# Fitting a nanobody to the helical face of a RelE/StbE toxin

How does a binder cover a greasy patch when charged side chains lie all around it? That is the problem on our target, a type II toxin-antitoxin mRNA interferase toxin of the RelE/StbE family from a Candidatus Bathyarchaeota archaeon. Its helices and strands bring aromatic and aliphatic groups, which favor burial, together with acids and bases, which are costly to strip of water.

The target sequence: MWRIIITTTFKQRYKQLNGTLIERVDEATRTLTEAENPLRLGEPKKGRLRGAYGYPISRACRILYTLDWDEQTIHLLRVCAHKQVYR

The starting nanobody, a VHH of 122 residues: QVQLVESGGGSVQPGGSLRLSCVVSGYTSSPRFVGWFRQVPGKGLEWVSGIVTLLNITYYADSVKGRFTISQDNAKNTVYLQMNSLKPEDTAMYYCAAAKKAPKKTPDYDYWGKGTQVTVSS

Backbone model:
């Protein structure tokens, strides 16, 4: 299983999510930790975010994450709140 | 079967400190949510603190924020509540509780410990 480390940005956004999005994020996080290769579950980012991956939560909300293979750790960098899309 | 065992309760004077422990057993993996509740006889349960174990995200009731700290040791399947600057109004039976799934609202907890008494008095 993979270990999880989160950023301050991820934590702040997580606390702002509604209950439905929190449930999806919690399930997604568990799915990522249980995967043999969590990178296969996300879409690779380009440009300035190269090396990061996006795991879809909803149409407009993703978990942005990276892997540390040596420490067997997933870094959760941020999560988009569902409300940001409807603004 | 899932079991929760609290320990670390006792009597202290105002301004004192105690550390409560909640050992969780019987899960195939760490519980998703662990919380602390307290109850004064004749009153309802009051939520005190909670932790999203996988993410290590912590929450506190306003009445304890800045004085209490929730933490965990996943290797020991243990959640702690460090209680500093204790006041007489913190006197209560303290319960830990665990939940299997993310609740759709503020948590429904599936499993409860039997409690540990905390008494703060001169």
């Amino acid at each position: 299983m993979w270990r999880i480390i989160i950023t301050t940005t991820f934590k702040q956004r997580y606390k702002q999510l509604n209950g439905t999005l929190i449930e999806r994020v919690d399930e997604a996080t568990r799915t990522l930790t249980e995967a043999e290769n969590p990178l296969r579950l996300g879409e690779p980012k380009k440009g300035r975010l190269r090396g990061a991956y996006g795991y879809p939560i909803s149409r407009a909300c993703r978990i942005l994450y990276t892997l540390d293979w040596d420490e067997q750790t997933i870094h959760l960098l941020r999560v988009c709140a569902h409300k940001q899309v409807y603004r | 079967q899932v079991q929760l065992v609290e320990s670390g309760g006792g009597s202290v004077q105002p301004g004192g400190s105690l550390r409560l422990s909640c050992v969780v057993s019987g899960y195939t993996s760490s519980p998703r949510f662990v919380g602390w509740f307290r109850q004064v006889p004749g009153k309802g349960l009051e939520w005190v603190s909670g932790i999203v174990t996988l993410l290590n995200i912590t929450y506190y009731a306003d009445s304890v924020k800045g004085r209490f700290t929730i933490s965990q040791d996943n290797a020991k399947n243990t959640v702690y509540l460090q209680m500093n600057s204790l006041k007489p109004e913190d006197t209560a039976m303290y319960y830990c509780a665990a939940a299997k799934k993310a609740p759709k609202k503020t948590p429904d907890y599936d499993y409860w410990g039997k409690g540990t008494q905390v008494t703060v008095s001169s």

Numbering is sequential along each chain and follows no antibody scheme. All structures and outcomes here are computed predictions, and real binding may differ. Each trial makes one or two swaps in the binder and is compared with the reference, the best design so far.

## Leu55→Arg + Pro103→Gly

Does this pair make a better binder? No, the prediction is a far worse one. In CDR2, Leu55 rests against target Phe10, Tyr14 and Thr29, while Pro103 in CDR3 has no lasting contact. The variant cannot be placed reliably on the target. Burying a charge among aromatic rings is a plausible cause, though glycine may also loosen CDR3.

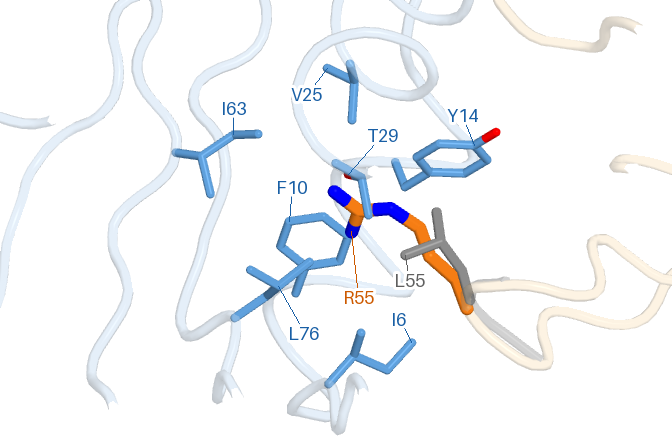
Leu55→Arg is overlaid on the reference pose near target Phe10, Tyr14 and Thr29, with the old side chain gray, the new one orange and target residues blue. Throughout, dashed lines are the polar contacts of just the one model drawn; some don't hold up in repeat predictions, and the text doesn't count them.

## Leu55→Trp + Pro103→Lys

Would these swaps be expected to raise or lower binding? Lower it, and sharply. Again no dependable arrangement emerges to replace leucine's contacts. Tryptophan is hydrophobic but may be too bulky here, although we cannot separate its effect from the lysine's.

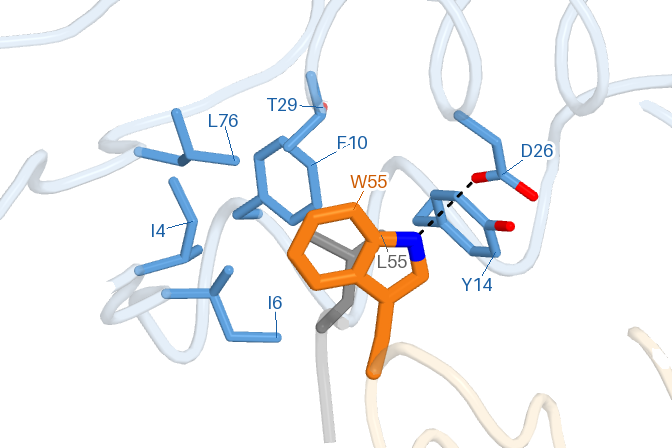
Leu55→Trp is shown among target Ile6, Phe10, Tyr14 and Thr29.

## Leu55→Tyr + Thr58→Glu

Would you keep this variant or drop it? Keep it; predicted binding improves, and it becomes the reference. Tyr55 retains leucine's contacts, reaches target Ile6, Asp26 and Leu76, and hydrogen-bonds to Asp26 and Thr29. A ring tipped with a hydroxyl seems suited to this partly polar pocket.

Glu58 preserves threonine's backbone hydrogen bond to target Lys15. Target Asp26 also gains a salt bridge from binder Arg32 and contact with binder Leu54. Either swap, or both, could account for the gain.

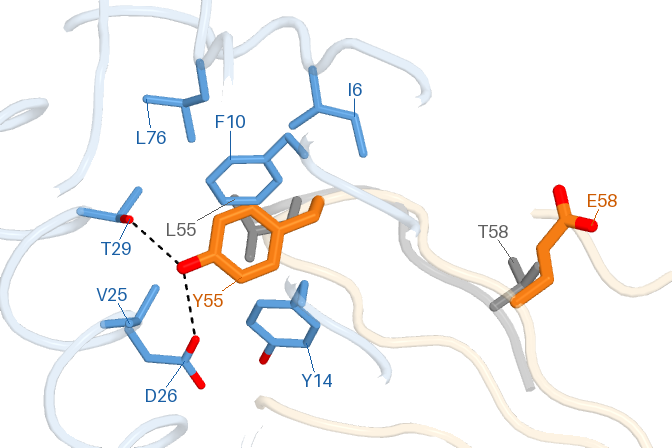
Leu55→Tyr + Thr58→Glu appears with target Phe10, Tyr14, Asp26 and Thr29.

## Ile57→Gln + Tyr59→Lys

Is the binder better for these swaps? No, it is modelled as much worse. Ile57 lies against target Ile6, Lys11, Tyr14 and Lys15, and Tyr59 also leans on Lys15. Afterward, the binder has no convincing placement. Glutamine may spoil a nonpolar contact, and the new lysine may repel the target's lysines.

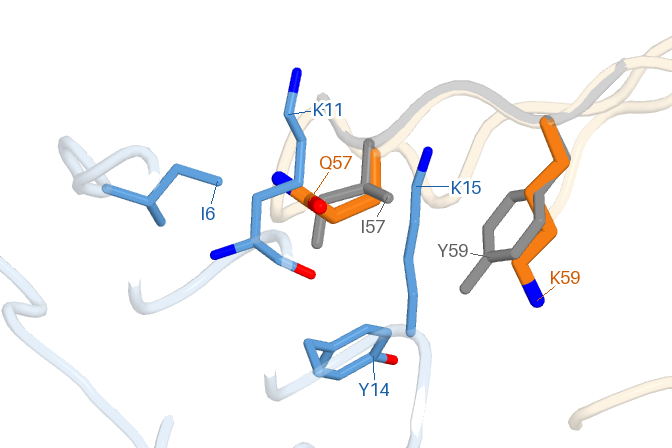
Ile57→Gln + Tyr59→Lys is overlaid on the reference pose beside target Ile6, Lys11, Tyr14 and Lys15.

## Leu54→Phe + Tyr59→His

Should we expect binding to rise or fall? To fall a long way, most likely. Leu54 touches target Ile4, Asp26 and Thr29, and phenylalanine loses the Asp26 contact. His59 still meets target Lys15. A rigid ring may fit poorly at 54, but these modest contact changes do not explain so large a loss.

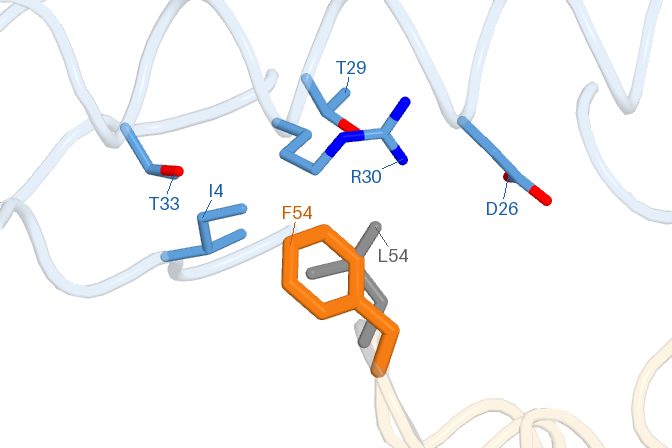
Leu54→Phe is shown near target Ile4, Asp26 and Thr29.

## Lys104→Arg

Is this swap one to keep or to drop? Keep it; computed binding improves, and Arg104 joins the reference. Neither side chain holds a steady contact with the target, but neighboring binder Pro103 now meets target Ile22. The benefit may come indirectly, through the way CDR3 sits.

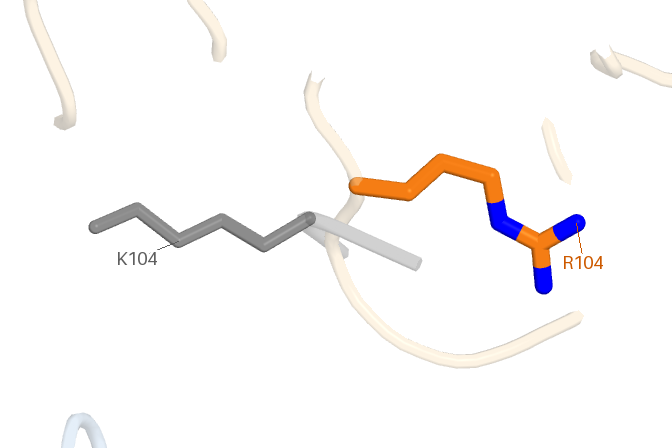
Lys104→Arg is shown with no target residue close enough to draw.

## Ala99→Ile + Lys100→Asn

Do these CDR3 swaps make a better binder? Yes, the prediction says they do, and both are carried forward. Neither position engages the target before or after. Elsewhere, binder Arg32 gains a salt bridge to target Glu23, which suggests that the loops adjust but does not establish why the design improves.

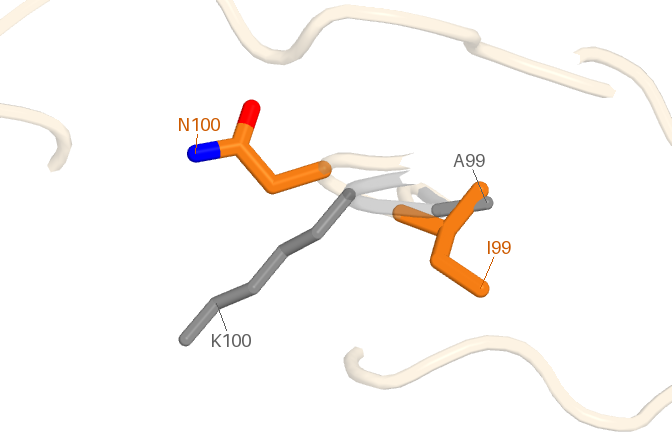
Ala99→Ile + Lys100→Asn appears with no target residue within drawing range.

## Leu54→Phe + Glu58→Thr

Relative to the reference, would this pair raise or lower binding? Lower it greatly, by prediction. Phe54 again keeps target Ile4 and Thr29 and loses Asp26, while Thr58 retains the backbone bond to target Lys15. Phenylalanine has now fared badly with two different partners, which casts suspicion on it without isolating it.

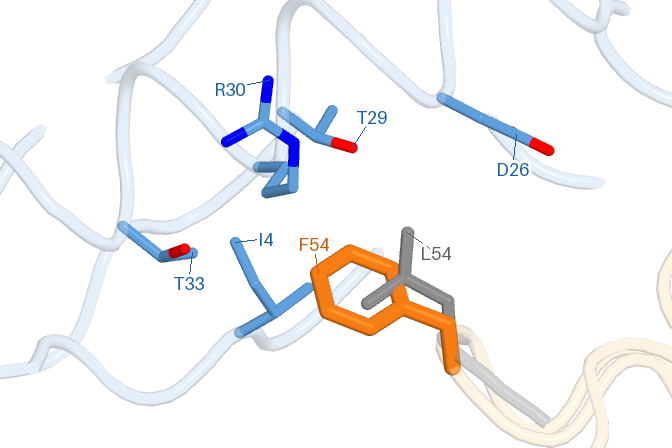
Leu54→Phe is drawn beside target Ile4, Asp26, Thr29 and Arg30.

## Val52→Glu + Tyr55→Asp

Would you hold on to this variant? Drop it; expected binding suffers badly. Val52 and Tyr55 both lie against target Tyr14, and with acids in their places no trustworthy complex emerges. Burying carboxylates is probably costly, especially at 55, next to target Asp26.

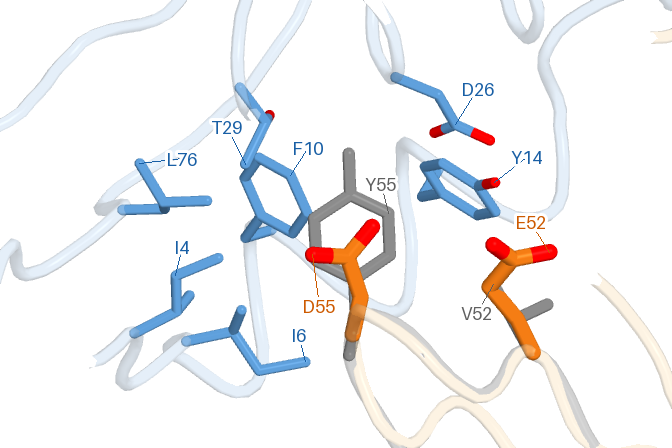
Val52→Glu + Tyr55→Asp is overlaid on the reference pose near target Phe10, Tyr14 and Asp26.

## Tyr55→Leu

Does returning to leucine make a better binder? No, it is predicted to be about the same, and the reference keeps Tyr55. Leucine touches target Phe10, Tyr14 and Thr29 but gives up tyrosine's hydrogen bonds and longer reach. Binder Leu54 shifts from target Ile4 and Asp26 to Arg30.

There may be compensation: binder Glu58 gains a salt bridge to target Lys11, and binder Arg32 no longer sits near the like charge of target Arg30. So tyrosine's richer contacts do not entitle it to sole credit for the earlier gain.

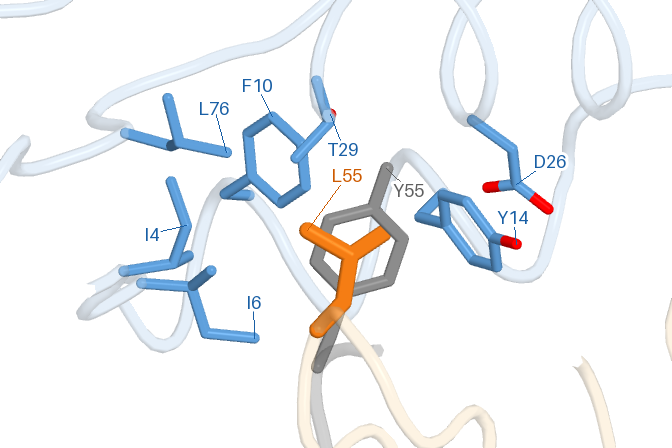
Tyr55→Leu is shown among target Phe10, Tyr14, Asp26 and Thr29.

## Asn56→Gly + Lys105→Phe

Which way would you expect these swaps to move binding? Up, most likely, and this variant becomes the reference. Neither position has a persistent target contact in either form, but binder Glu58 gains a salt bridge to target Lys11. Glycine might let CDR2 turn more comfortably, though Phe105 could equally be responsible.

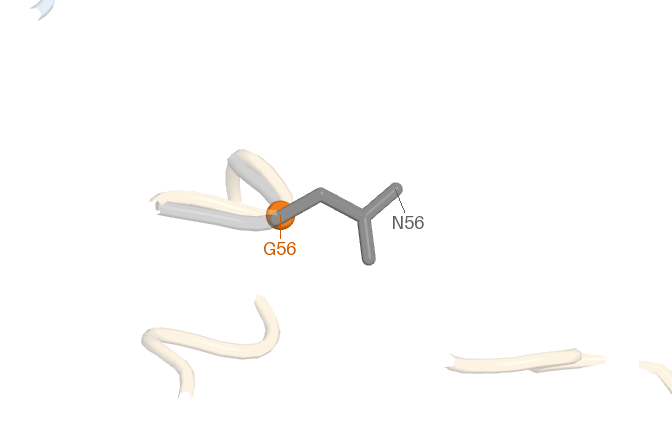
Asn56→Gly is shown with no target residue near enough to include.

## Tyr55→Phe + Ile57→Gln

Keep this pair or drop it? Drop it; modelled binding falls steeply, and the binder's placement becomes uncertain. Phenylalanine lacks the hydroxyl for bonding to target Asp26 and Thr29. Glutamine puts an amide where isoleucine meets target Ile6, Phe10, Lys11, Tyr14 and Lys15. Since leucine manages at 55 without a hydroxyl, Gln57 is the likelier culprit.

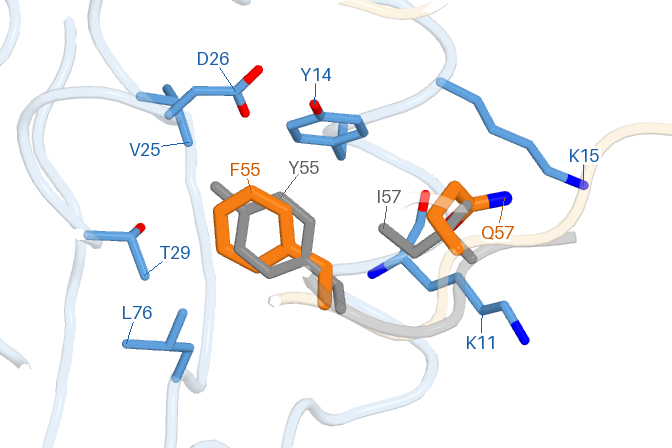
Tyr55→Phe + Ile57→Gln appears with target Lys11, Tyr14, Lys15 and Asp26.

## Ile57→Ser + Tyr59→Val

Do these smaller side chains make a better binder? No, a far worse one is predicted, with no settled position on the target. Serine probably cannot cover the nonpolar surface around target Phe10 and Tyr14 as isoleucine does. Valine may also fall short of target Lys15, where tyrosine rests.

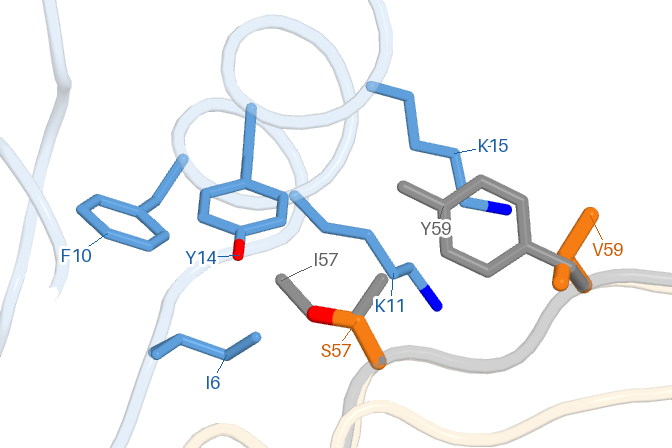
Ile57→Ser + Tyr59→Val is overlaid on the reference pose by target Phe10, Lys11, Tyr14 and Lys15.

## Leu54→Val + Tyr55→Asn

Would this pair be expected to raise binding or lower it? Lower it, most likely. Val54 keeps target Asp26 and Thr29 but trades Ile4 for Arg30, and Asn55 only grazes the pocket that tyrosine fills. Binder Arg32 switches its salt bridges from target Glu23 and Asp26 to Glu27. Binder Ala102 gains contact with target Gly19 and a backbone hydrogen bond to Glu23, apparently too little to offset the looser CDR2 fit.

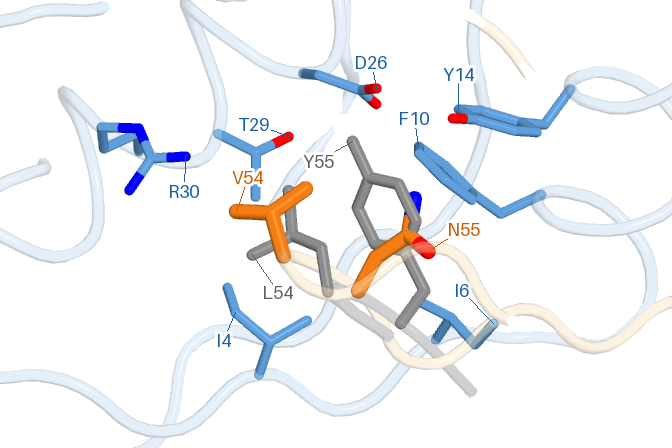
Leu54→Val + Tyr55→Asn is shown with target Ile4, Tyr14, Asp26 and Arg30.

## Val52→Met + Leu54→Lys

Would you carry this variant forward? Drop it; predicted binding suffers heavily. The binder adopts a different pose in which neither new residue holds on to the target. Gone are the contacts of Val52 with target Tyr14 and of Leu54 with target Ile4, Asp26 and Thr29. Extra length at 52 or charge at 54 may prevent the original fit.

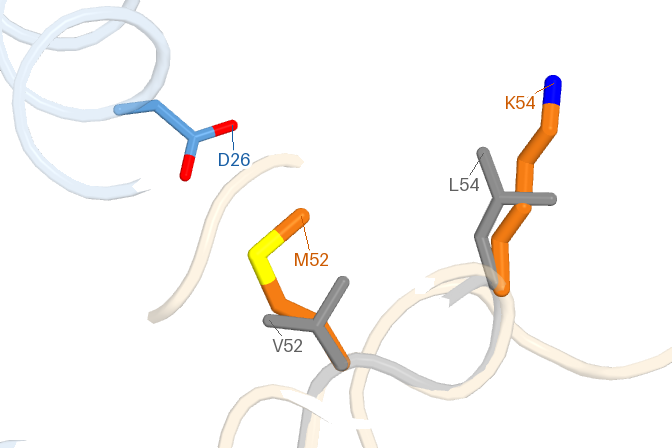
Val52→Met + Leu54→Lys is shown near target Asp26, with the old binder overlaid on the new pose.

## Leu54→Gly + Pro103→Ala

Does trimming these residues improve the binder? No, it is computed to be much worse. Of leucine's partners, Gly54 only brushes target Ile4. Ala103 loses proline's faint touch on target Ile22, which binder Ala102 also leaves, and binder Arg32 loses target Glu23.

Binder Arg104 gains a hydrogen bond to target Tyr14 and a salt bridge to Asp26. These polar links seem unable to replace the lost nonpolar contact.

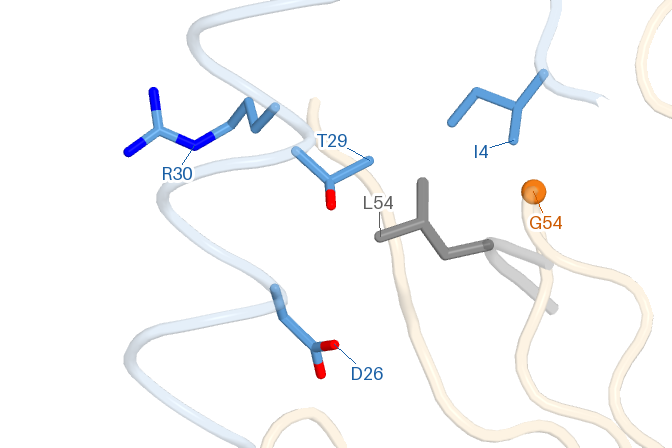
Leu54→Gly is drawn near target Ile4, Asp26, Thr29 and Arg30.

## Arg32→Ser

Should this CDR1 swap raise or lower binding? Neither; it would likely leave binding about unchanged, and the reference keeps Arg32. Serine gives up the salt bridges to target Glu23 and Asp26 but escapes the like charge of Arg30, while binder Pro103 settles against target Ile22. These changes may cancel, and salt bridges often yield little when water competes for them.

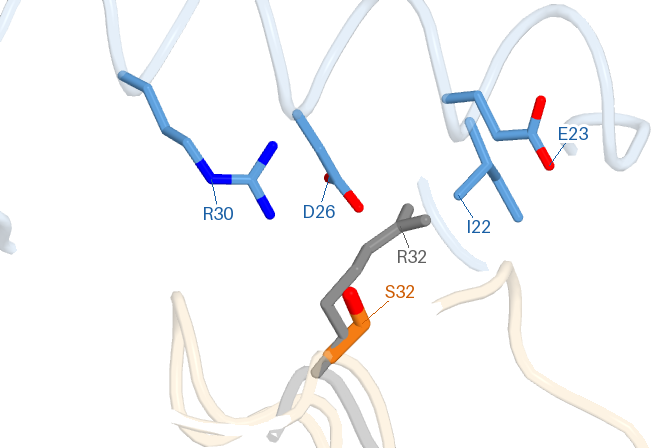
Arg32→Ser is shown with target Ile22, Glu23, Asp26 and Arg30.

## Tyr55→Ile

Would you keep isoleucine here or drop it? Drop it; expected binding suffers. Ile55 touches target Ile4, Tyr14 and Thr29 but loses Ile6, Phe10, Asp26, Leu76 and the hydrogen bonds. Binder Leu54 loses target Ile4 and Asp26, although binder Ala102 gains a backbone bond to target Glu23. Leucine at 55 reaches target Phe10 and is tolerated in an earlier reference, so the position of the branch may matter.

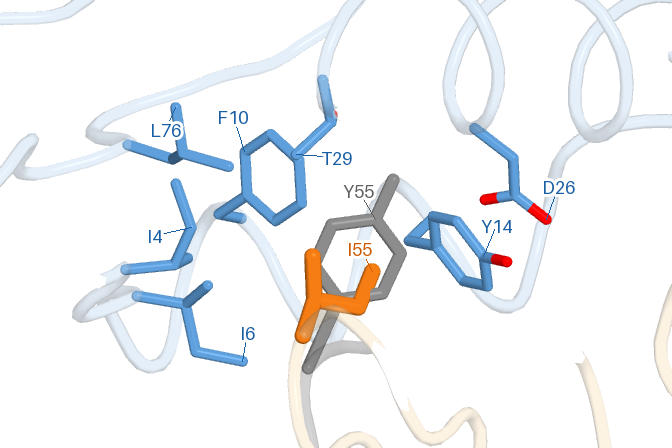
Tyr55→Ile appears among target Ile4, Phe10, Tyr14 and Thr29.

## Arg32→Tyr

Does tyrosine here make a better binder? No, a worse one, according to the prediction. Like serine, it loses the salt bridges to target Glu23 and Asp26 and makes no stable contact, while binder Pro103 meets target Ile22. The contacts do not explain why tyrosine costs more than serine.

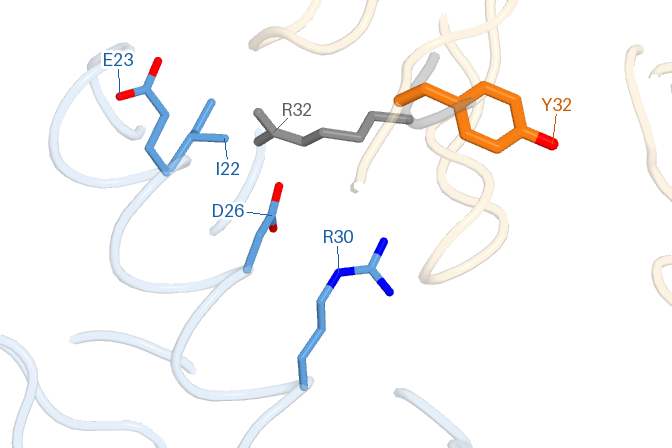
Arg32→Tyr is shown with target Ile22, Glu23, Asp26 and Arg30.

## What this target asks of a binder

The best design carries Leu55→Tyr + Asn56→Gly + Thr58→Glu + Ala99→Ile + Lys100→Asn + Lys104→Arg + Lys105→Phe. It is predicted to bind far better than the start, and its interface is modelled with confidence.

Its sequence: QVQLVESGGGSVQPGGSLRLSCVVSGYTSSPRFVGWFRQVPGKGLEWVSGIVTLYGIEYYADSVKGRFTISQDNAKNTVYLQMNSLKPEDTAMYYCAAINKAPRFTPDYDYWGKGTQVTVSS

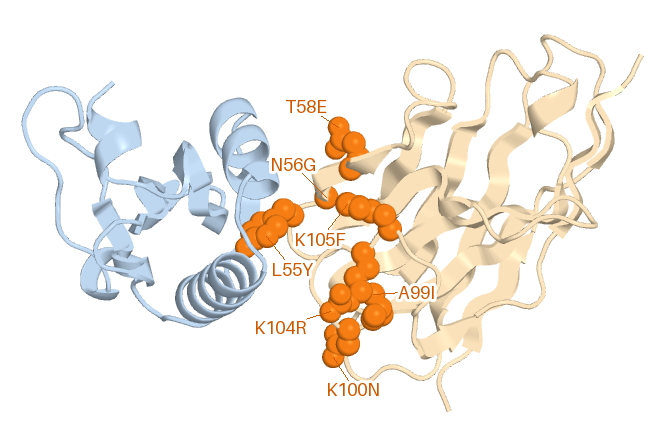
The final complex shows the target in pale blue and the binder in pale orange, with side chains that differ from the start as orange spheres.

The predictions favor an interface carried by a largely nonpolar CDR2. At binder position 55, they favor tyrosine or leucine against target Phe10, Tyr14 and Thr29, with isoleucine doing worse. On either side, they favor Leu54 against target Ile4 and Thr29, and Ile57 between the target's aromatic rings and lysines. Binder Val52 and Tyr59 add cover over target Tyr14 and Lys15, while Glu58 offers an acid to target Lys11 and a backbone bond to Lys15.

Outside CDR2, binder position 32 accepts arginine or serine better than tyrosine. The retained CDR3 swaps, like Gly56, make no steady target contact, so any help they give is probably indirect.

The predictions disfavor charge or a very bulky ring at 55, polar replacements at 57, and a ring, a charge or a shorter side chain at 54. Those warnings come from paired swaps, so they are inferences about each position. Together they point to a snug, uncharged center, with the binder's charges left at the rim.